Engineer: How does a small helical protein grip a surface where greasy side chains and exposed strand backbone lie among charged groups? The target is an antibiotic biosynthesis monooxygenase from Rhizobiaceae.

Its sequence is: MSEIQNRRIFRVNRFAVPVEGREEFMALVHRTHEVIRAQPGFVDDLILEQASIAGLFNVITILQFEGEHALQPVIAAVAKSDEEAGIDRQALSRRLGVETNVGFYHRAVLQELLPA

The starting 77-residue minibinder is: MTIEELFKAKLEGFTLDPDFFIQDEESYDFFLRWMLVHFINDHGISPRNRDAMARFEAVIEEMKARYREVLAAYRAR

In silico complex, binder last:
């Protein structure tokens, strides 16, 4: 595996989005991804919706970056974009009833990154 | 500045705000260990250097303790 792919890091967001707030929340998601796609070190993204309304986590987003160095500029850009738009993410999620789980991942089967 | 202090400074460069960063301890632990692997490679530090690795592990545990307090406060809001 190339050294570039060895530093790839994935941010995965899982959201439980009530039907009543779905349109407004997804607008924020798409806006956020537009900001992120413009940042150095961005590789790719996915915005996924469950095919049915059943299930707890019905929206998943995945963001791939070249490495950890890309994270702080992305975070800063999103925070600046929110400020300019007057968006408070925690307040919006609370008002819409959105539950969020966020985690960071590496590509599986890369045990060579954690030497014994 | 010691090498483990430099490592800690790099970790402290990331916001802990759960609105924009990580929201659970296991994912934070993975992030810290991911950072450690790349840090030791970037600085030519052998993972077999048990004294250095122990000092880095202490930094990770300190950062995790700090993060637990941040998460608890965030979840109480």
């Amino acid at each position: 595996m190339s050294e570039i792919q060895n530093r790839r890091i994935f941010r995965v967001n899982r959201f439980a989005v009530p039907v009543e707030g779905r349109e407004e929340f997804m607008a924020l998601v798409h806006r956020t991804h537009e900001v992120i796609r413009a940042q150095p070190g961005f590789v790719d993204d996915l915005i996924l919706e469950q095919a049915s309304i059943a299930g707890l986590f019905n929206v998943i987003t995945i963001l791939q970056f070249e490495g950890e160095h890309a994270l702080q500029p992305v975070i800063a850009a999103v925070a600046k974009s929110d400020e300019e738009a007057g968006i408070d993410r925690q307040a919006l999620s609370r008002r819409l009833g959105v539950e969020t789980n966020v985690g960071f991942y590496h590509r599986a089967v890369l045990q060579e990154l954690l030497p014994a | 500045m010691t090498i483990e202090e430099l490592f800690k400074a790099k970790l402290e460069g990331f916001t802990l705000d759960p609105d924009f960063f990580i929201q659970d301890e296991e994912s934070y632990d993975f992030f810290l260990r991911w950072m450690l692997v790349h840090f030791i490679n970037d600085h030519g530090i052998s993972p077999r250097n048990r004294d250095a690795m122990a000092r880095f592990e202490a930094v990770i545990e300190e950062m995790k303790a700090r993060y637990r307090e941040v998460l608890a406060a965030y979840r109480a809001r």

Analyst: Every structure and binding effect here is computed, not measured. Each variant is compared with the parent sequence, meaning the best design up to that point.

Engineer: What does W34V do in the binder's second helix?

Analyst: It is predicted to bind more tightly and becomes the parent sequence. The start has no reliable placement on the target, whereas Val34 nestles against target Ile9, Phe104, Tyr105 and His106. Tryptophan is probably too bulky there.

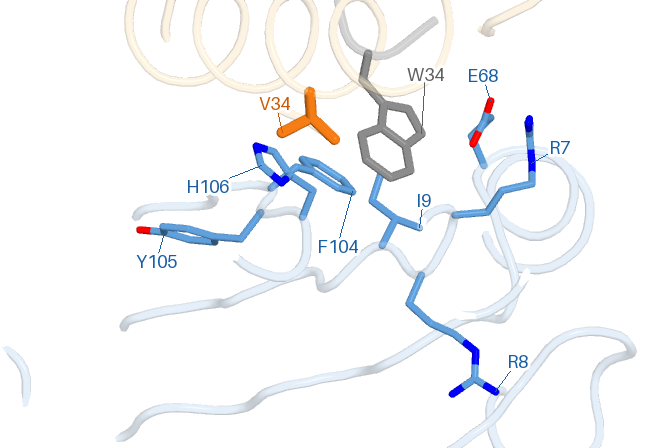
W34V near Ile9, Phe104, Tyr105 and His106, with the old side chain gray, the new one orange and target residues blue. Only one of the repeated predictions is pictured each time, with dashes for its possible hydrogen bonds; the discussion ignores those that don't recur across predictions.

Engineer: And I22L in a loop, with F31L in helix 2?

Analyst: That variant is a far poorer predicted binder. Binder Ile22 and Phe31 both lean on target Phe104, and with the leucines no convincing complex emerges. Either mutation could be responsible.

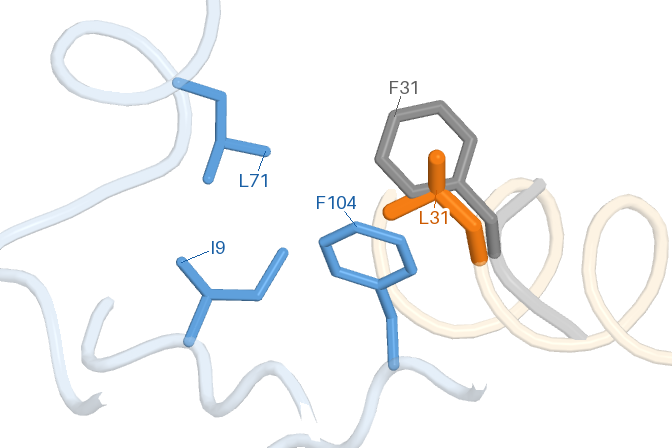
F31L overlaid on the parent's pose, beside target Ile9, Leu71 and Phe104.

Engineer: What about S27T with F30S, both in helix 2?

Analyst: This variant is predicted to bind far more tightly, and both mutations carry forward. Thr27 keeps serine's hydrogen bond to the target's Val102 backbone and adds packing against Val102 and Phe104. Where binder Phe30 only grazes target Phe104, Ser30 rests against it and hydrogen-bonds to its backbone. Small side chains may let the helix lie closer to this strand.

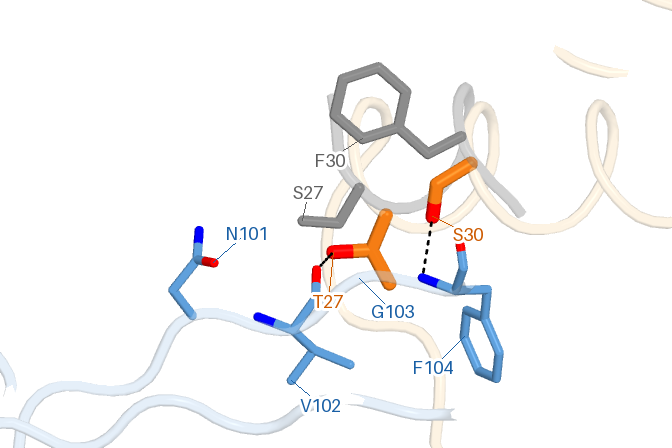
S27T and F30S along target Asn101 to Phe104.

Engineer: How does the loop mutation F14I fare?

Analyst: Predicted binding is about the same, so Phe14 stays. Ile14 gives up phenylalanine's contact with target Gln72, but the binder shifts and its Phe20 reaches target Val78 and Arg89, perhaps compensating.

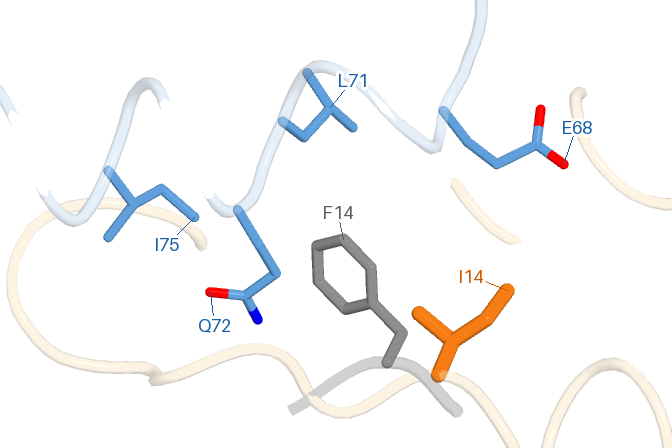
F14I near target Leu71, Gln72 and Ile75.

Engineer: What happens with H38E in helix 2?

Analyst: It is predicted to bind far more weakly, with no dependable pose. Binder His38 lies against target Arg7 and hydrogen-bonds to target Glu68 and the backbone of Asn6 and Arg8. Glutamate's side chain cannot donate hydrogen bonds and probably repels Glu68.

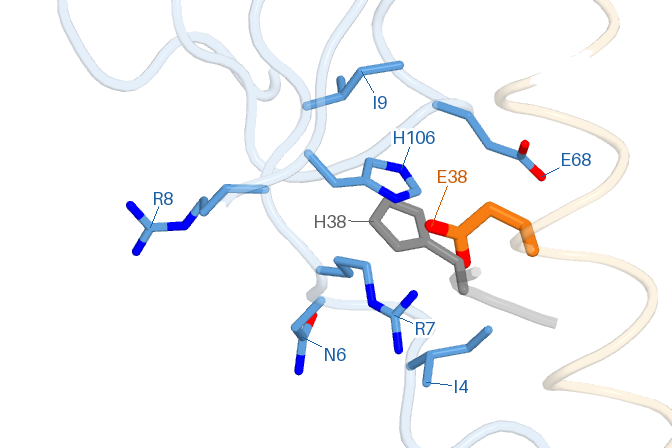
H38E among target Asn6, Arg7, Arg8 and Glu68.

Engineer: And F21L in the loop, with V37A in helix 2?

Analyst: The pair makes a poorer predicted binder. Leu21 reaches target Ile75 and Phe104, where Phe21 has no lasting contact, and Ala37 touches target His106 as valine does. Binder Phe14 loses target Gln72, but the contacts don't clearly explain the decline.

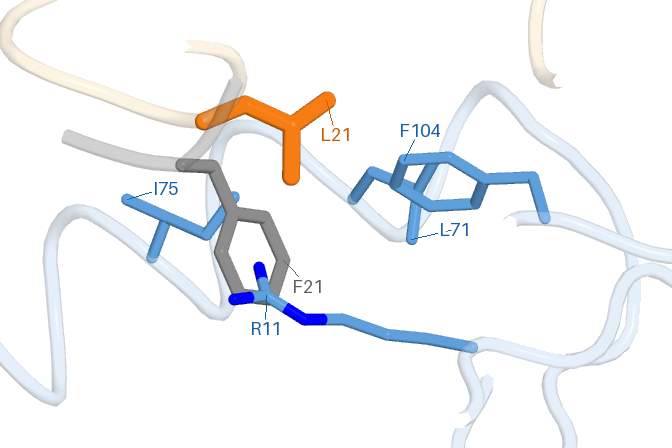
F21L near target Ile75 and Phe104.

Engineer: Suppose F21L comes with the loop mutation T15E instead?

Analyst: Predicted binding hardly changes, and neither is kept. Leu21 again meets target Ile75 and Phe104, while Glu15 only brushes target Gln72, which Thr15 packs against. This casts suspicion on V37A in the previous variant, without isolating it.

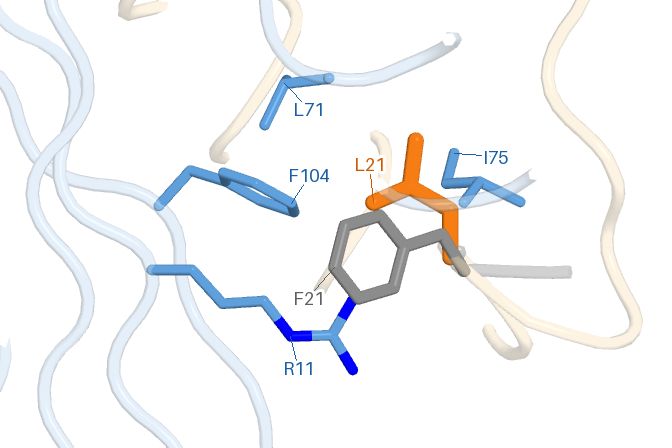
F21L with target Arg11, Leu71, Ile75 and Phe104.

Engineer: What of I22R with S30A?

Analyst: Predicted binding is level, so the parent sequence stands. Unlike Ile22 in this parent, Arg22 engages target Thr100 and Val102, hydrogen-bonding to the threonine. Ala30 still touches target Phe104 but loses the backbone hydrogen bond. Gain and loss may cancel.

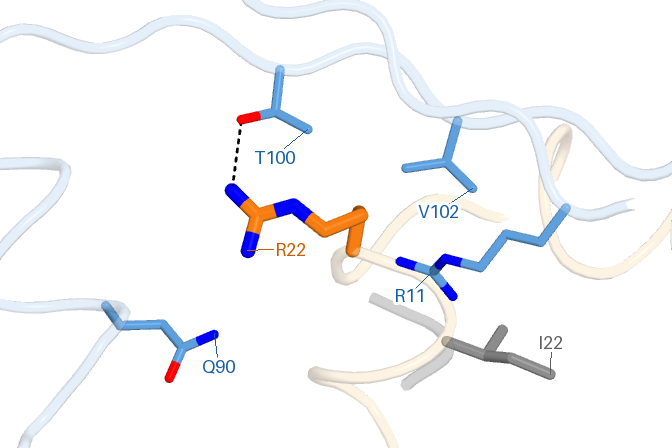
I22R near target Thr100 and Val102, with the old binder overlaid on the new pose.

Engineer: How about V34Y?

Analyst: It is predicted to bind more weakly. Tyr34 keeps target Ile9 and His106 and hydrogen-bonds to the Arg7 backbone, but loses Phe104 and Tyr105. The binder shifts, and its Thr27 and Ser30 also leave target Phe104, suggesting that the ring levers the helix away.

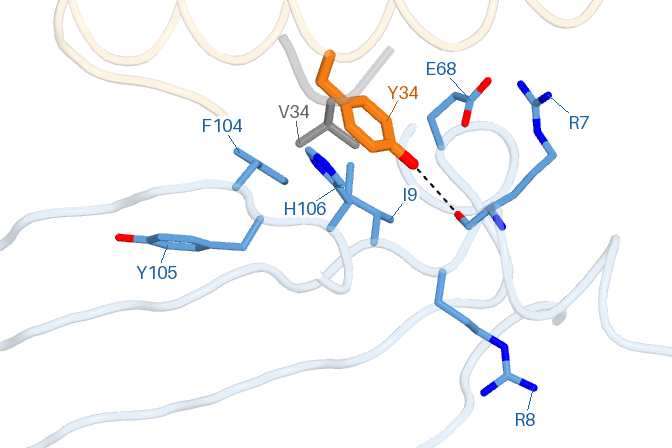
V34Y near target Arg7, Ile9, Phe104 and His106.

Engineer: And F31Q?

Analyst: The result is a far poorer predicted binder, with no settled placement. Binder Phe31 sits among target Ile9, Glu68, Leu71 and Phe104, a mostly nonpolar patch that probably offers a buried amide little in exchange for its water.

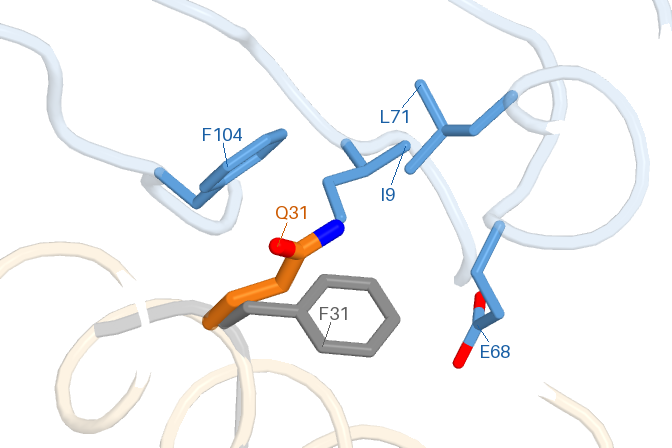
F31Q overlaid on the parent's pose, among target Ile9, Glu68, Leu71 and Phe104.

Engineer: What does Y74T do in helix 3?

Analyst: It leaves predicted binding essentially unchanged and is not kept. Tyr74 merely skims target Gln90 and Thr74 makes no consistent contact, so little seems to be at stake.

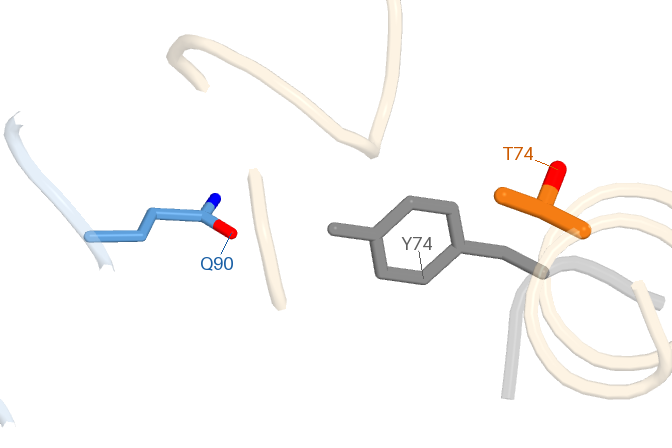
Y74T with target Gln90.

Engineer: What about F21D together with V34M?

Analyst: That variant is predicted to bind far more weakly. Asp21 gains a salt bridge to target Arg11 and touches Ile75, while Met34 keeps valine's partners. Yet the pose moves: binder Phe31 loses target Ile9 and Glu68, and binder His38 loses its bond to the target's Arg8 backbone. Methionine's length may be responsible, but the two effects cannot be separated.

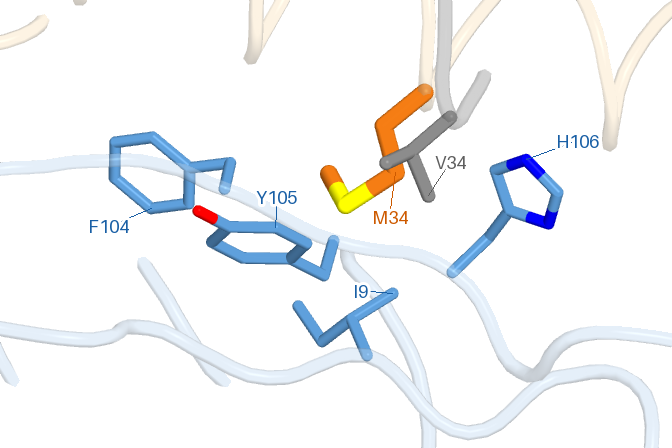
V34M against target Ile9, Phe104, Tyr105 and His106.

Engineer: How does F31K compare?

Analyst: Lysine gives a far poorer predicted binder, with no credible pose. It replaces the ring lying against target Ile9, Leu71 and Phe104 with a charge that is presumably costly to bury.

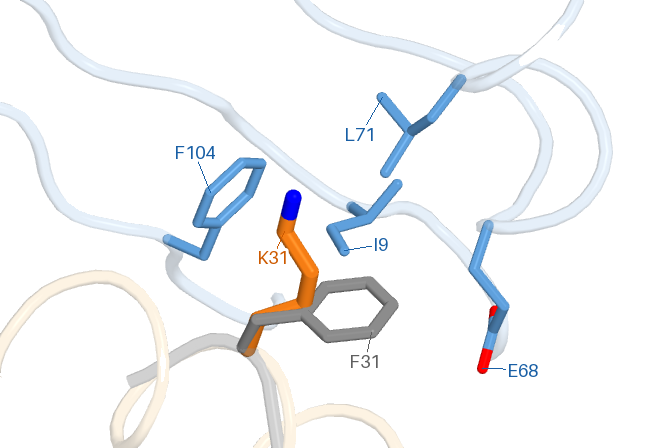
F31K overlaid on the parent's pose, near target Ile9, Glu68, Leu71 and Phe104.

Engineer: And M35E in helix 2?

Analyst: It is predicted to bind more weakly. Both side chains lie against target Glu68, but glutamate brings like charges together, and binder Ser30 and Phe31 each lose some packing. Repulsion is the likely cause, despite a new salt bridge from binder Lys10 to Glu68.

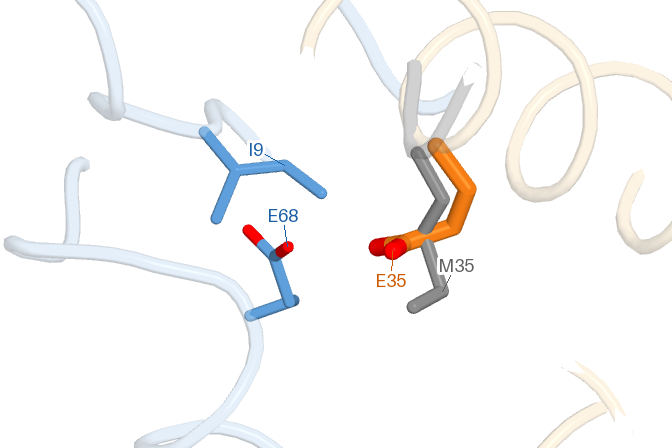
M35E beside target Ile9 and Glu68.

Engineer: What comes of F31H?

Analyst: It is predicted to bind far more weakly and cannot be placed reliably. Histidine is aromatic but smaller and more polar, so it apparently cannot replace phenylalanine against target Ile9, Leu71 and Phe104.

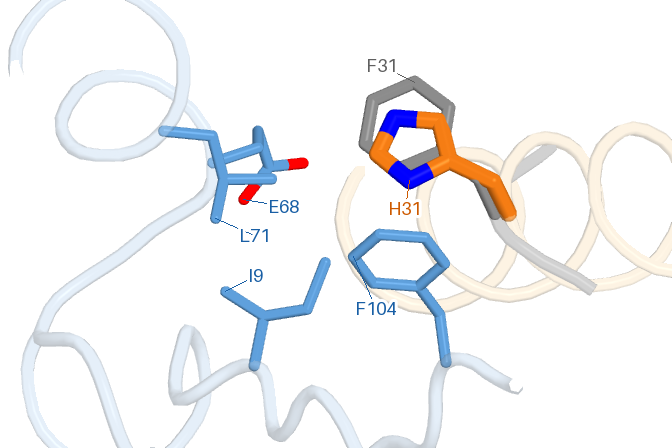
F31H overlaid on the parent's pose, facing target Ile9, Leu71 and Phe104.

Engineer: What about S30F alone?

Analyst: Restoring phenylalanine makes a far poorer predicted binder, with no trustworthy pose even though Thr27 remains. Position 30 therefore matters in itself. Serine's hydrogen bond to target Phe104 is impossible, but alanine is tolerated alongside I22R, so crowding seems the larger problem.

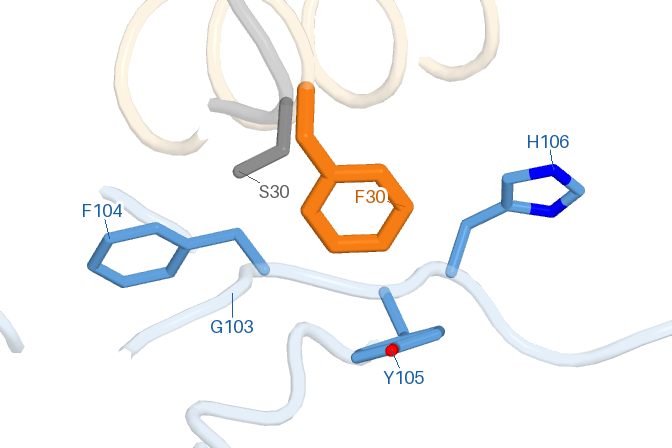
S30F overlaid on the parent's pose, along target Gly103 to His106.

Engineer: And D42W in helix 2?

Analyst: This variant is predicted to bind far more weakly, and its placement is uncertain. Binder Asp42 forms a salt bridge with target Arg7. Tryptophan removes the charge and adds bulk, and either could hurt.

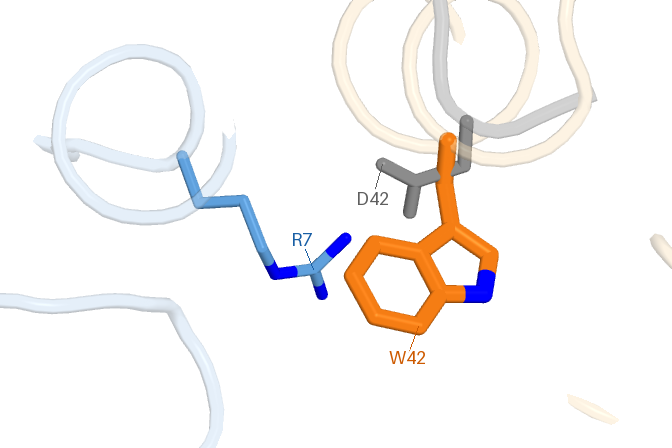
D42W overlaid on the parent's pose, beside target Arg7.

Engineer: What does N41E do in the same helix?

Analyst: It yields a better predicted binder and is kept. Asn41 has no stable partner on the target, whereas Glu41 forms a salt bridge with target Arg7. The longer, negative side chain plausibly complements the arginine alongside binder Asp42.

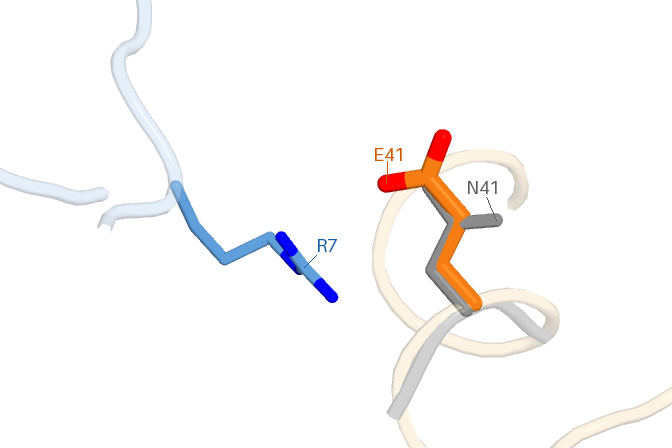
N41E beside target Arg7.

Engineer: Which design is best overall?

Analyst: The one carrying S27T, F30S, W34V and N41E. It is predicted to bind far more tightly than the start, with a confidently modelled interface.

Its sequence is: MTIEELFKAKLEGFTLDPDFFIQDEETYDSFLRVMLVHFIEDHGISPRNRDAMARFEAVIEEMKARYREVLAAYRAR

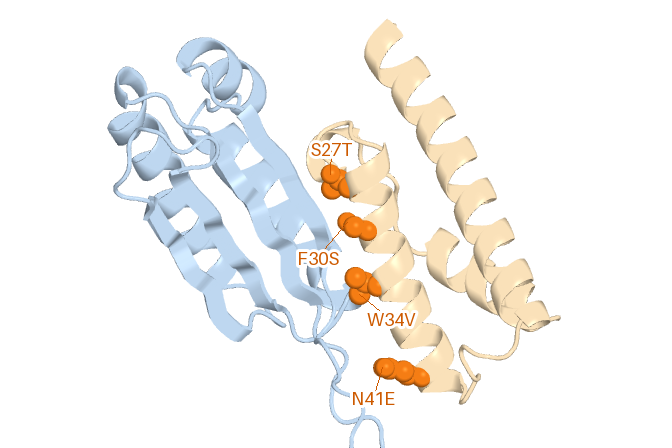
The final complex, with the target pale blue, the binder pale orange and side chains that differ from the start as orange spheres.

Engineer: So what does this target want from a binder?

Analyst: The predictions favor an interface carried by helix 2. Small residues, binder Thr27 and Ser30, hydrogen-bond to the target's strand backbone at Val102 and Phe104. Binder Phe31 and a compact Val34 cover the nonpolar patch around target Ile9 and Phe104, with binder Val37 against target His106. Binder His38 bonds to target Glu68 and the Arg8 backbone, while acids at binder positions 41 and 42 pair with target Arg7. Binder loop residues Phe14, Phe20 and Ile22 add packing, though positions 14 and 22 appear more forgiving.

The predictions disfavor bulk at binder positions 30 and 34, polar or charged side chains at 31, tryptophan in place of the acid at 42, and negative charge at 35 or 38, beside target Glu68.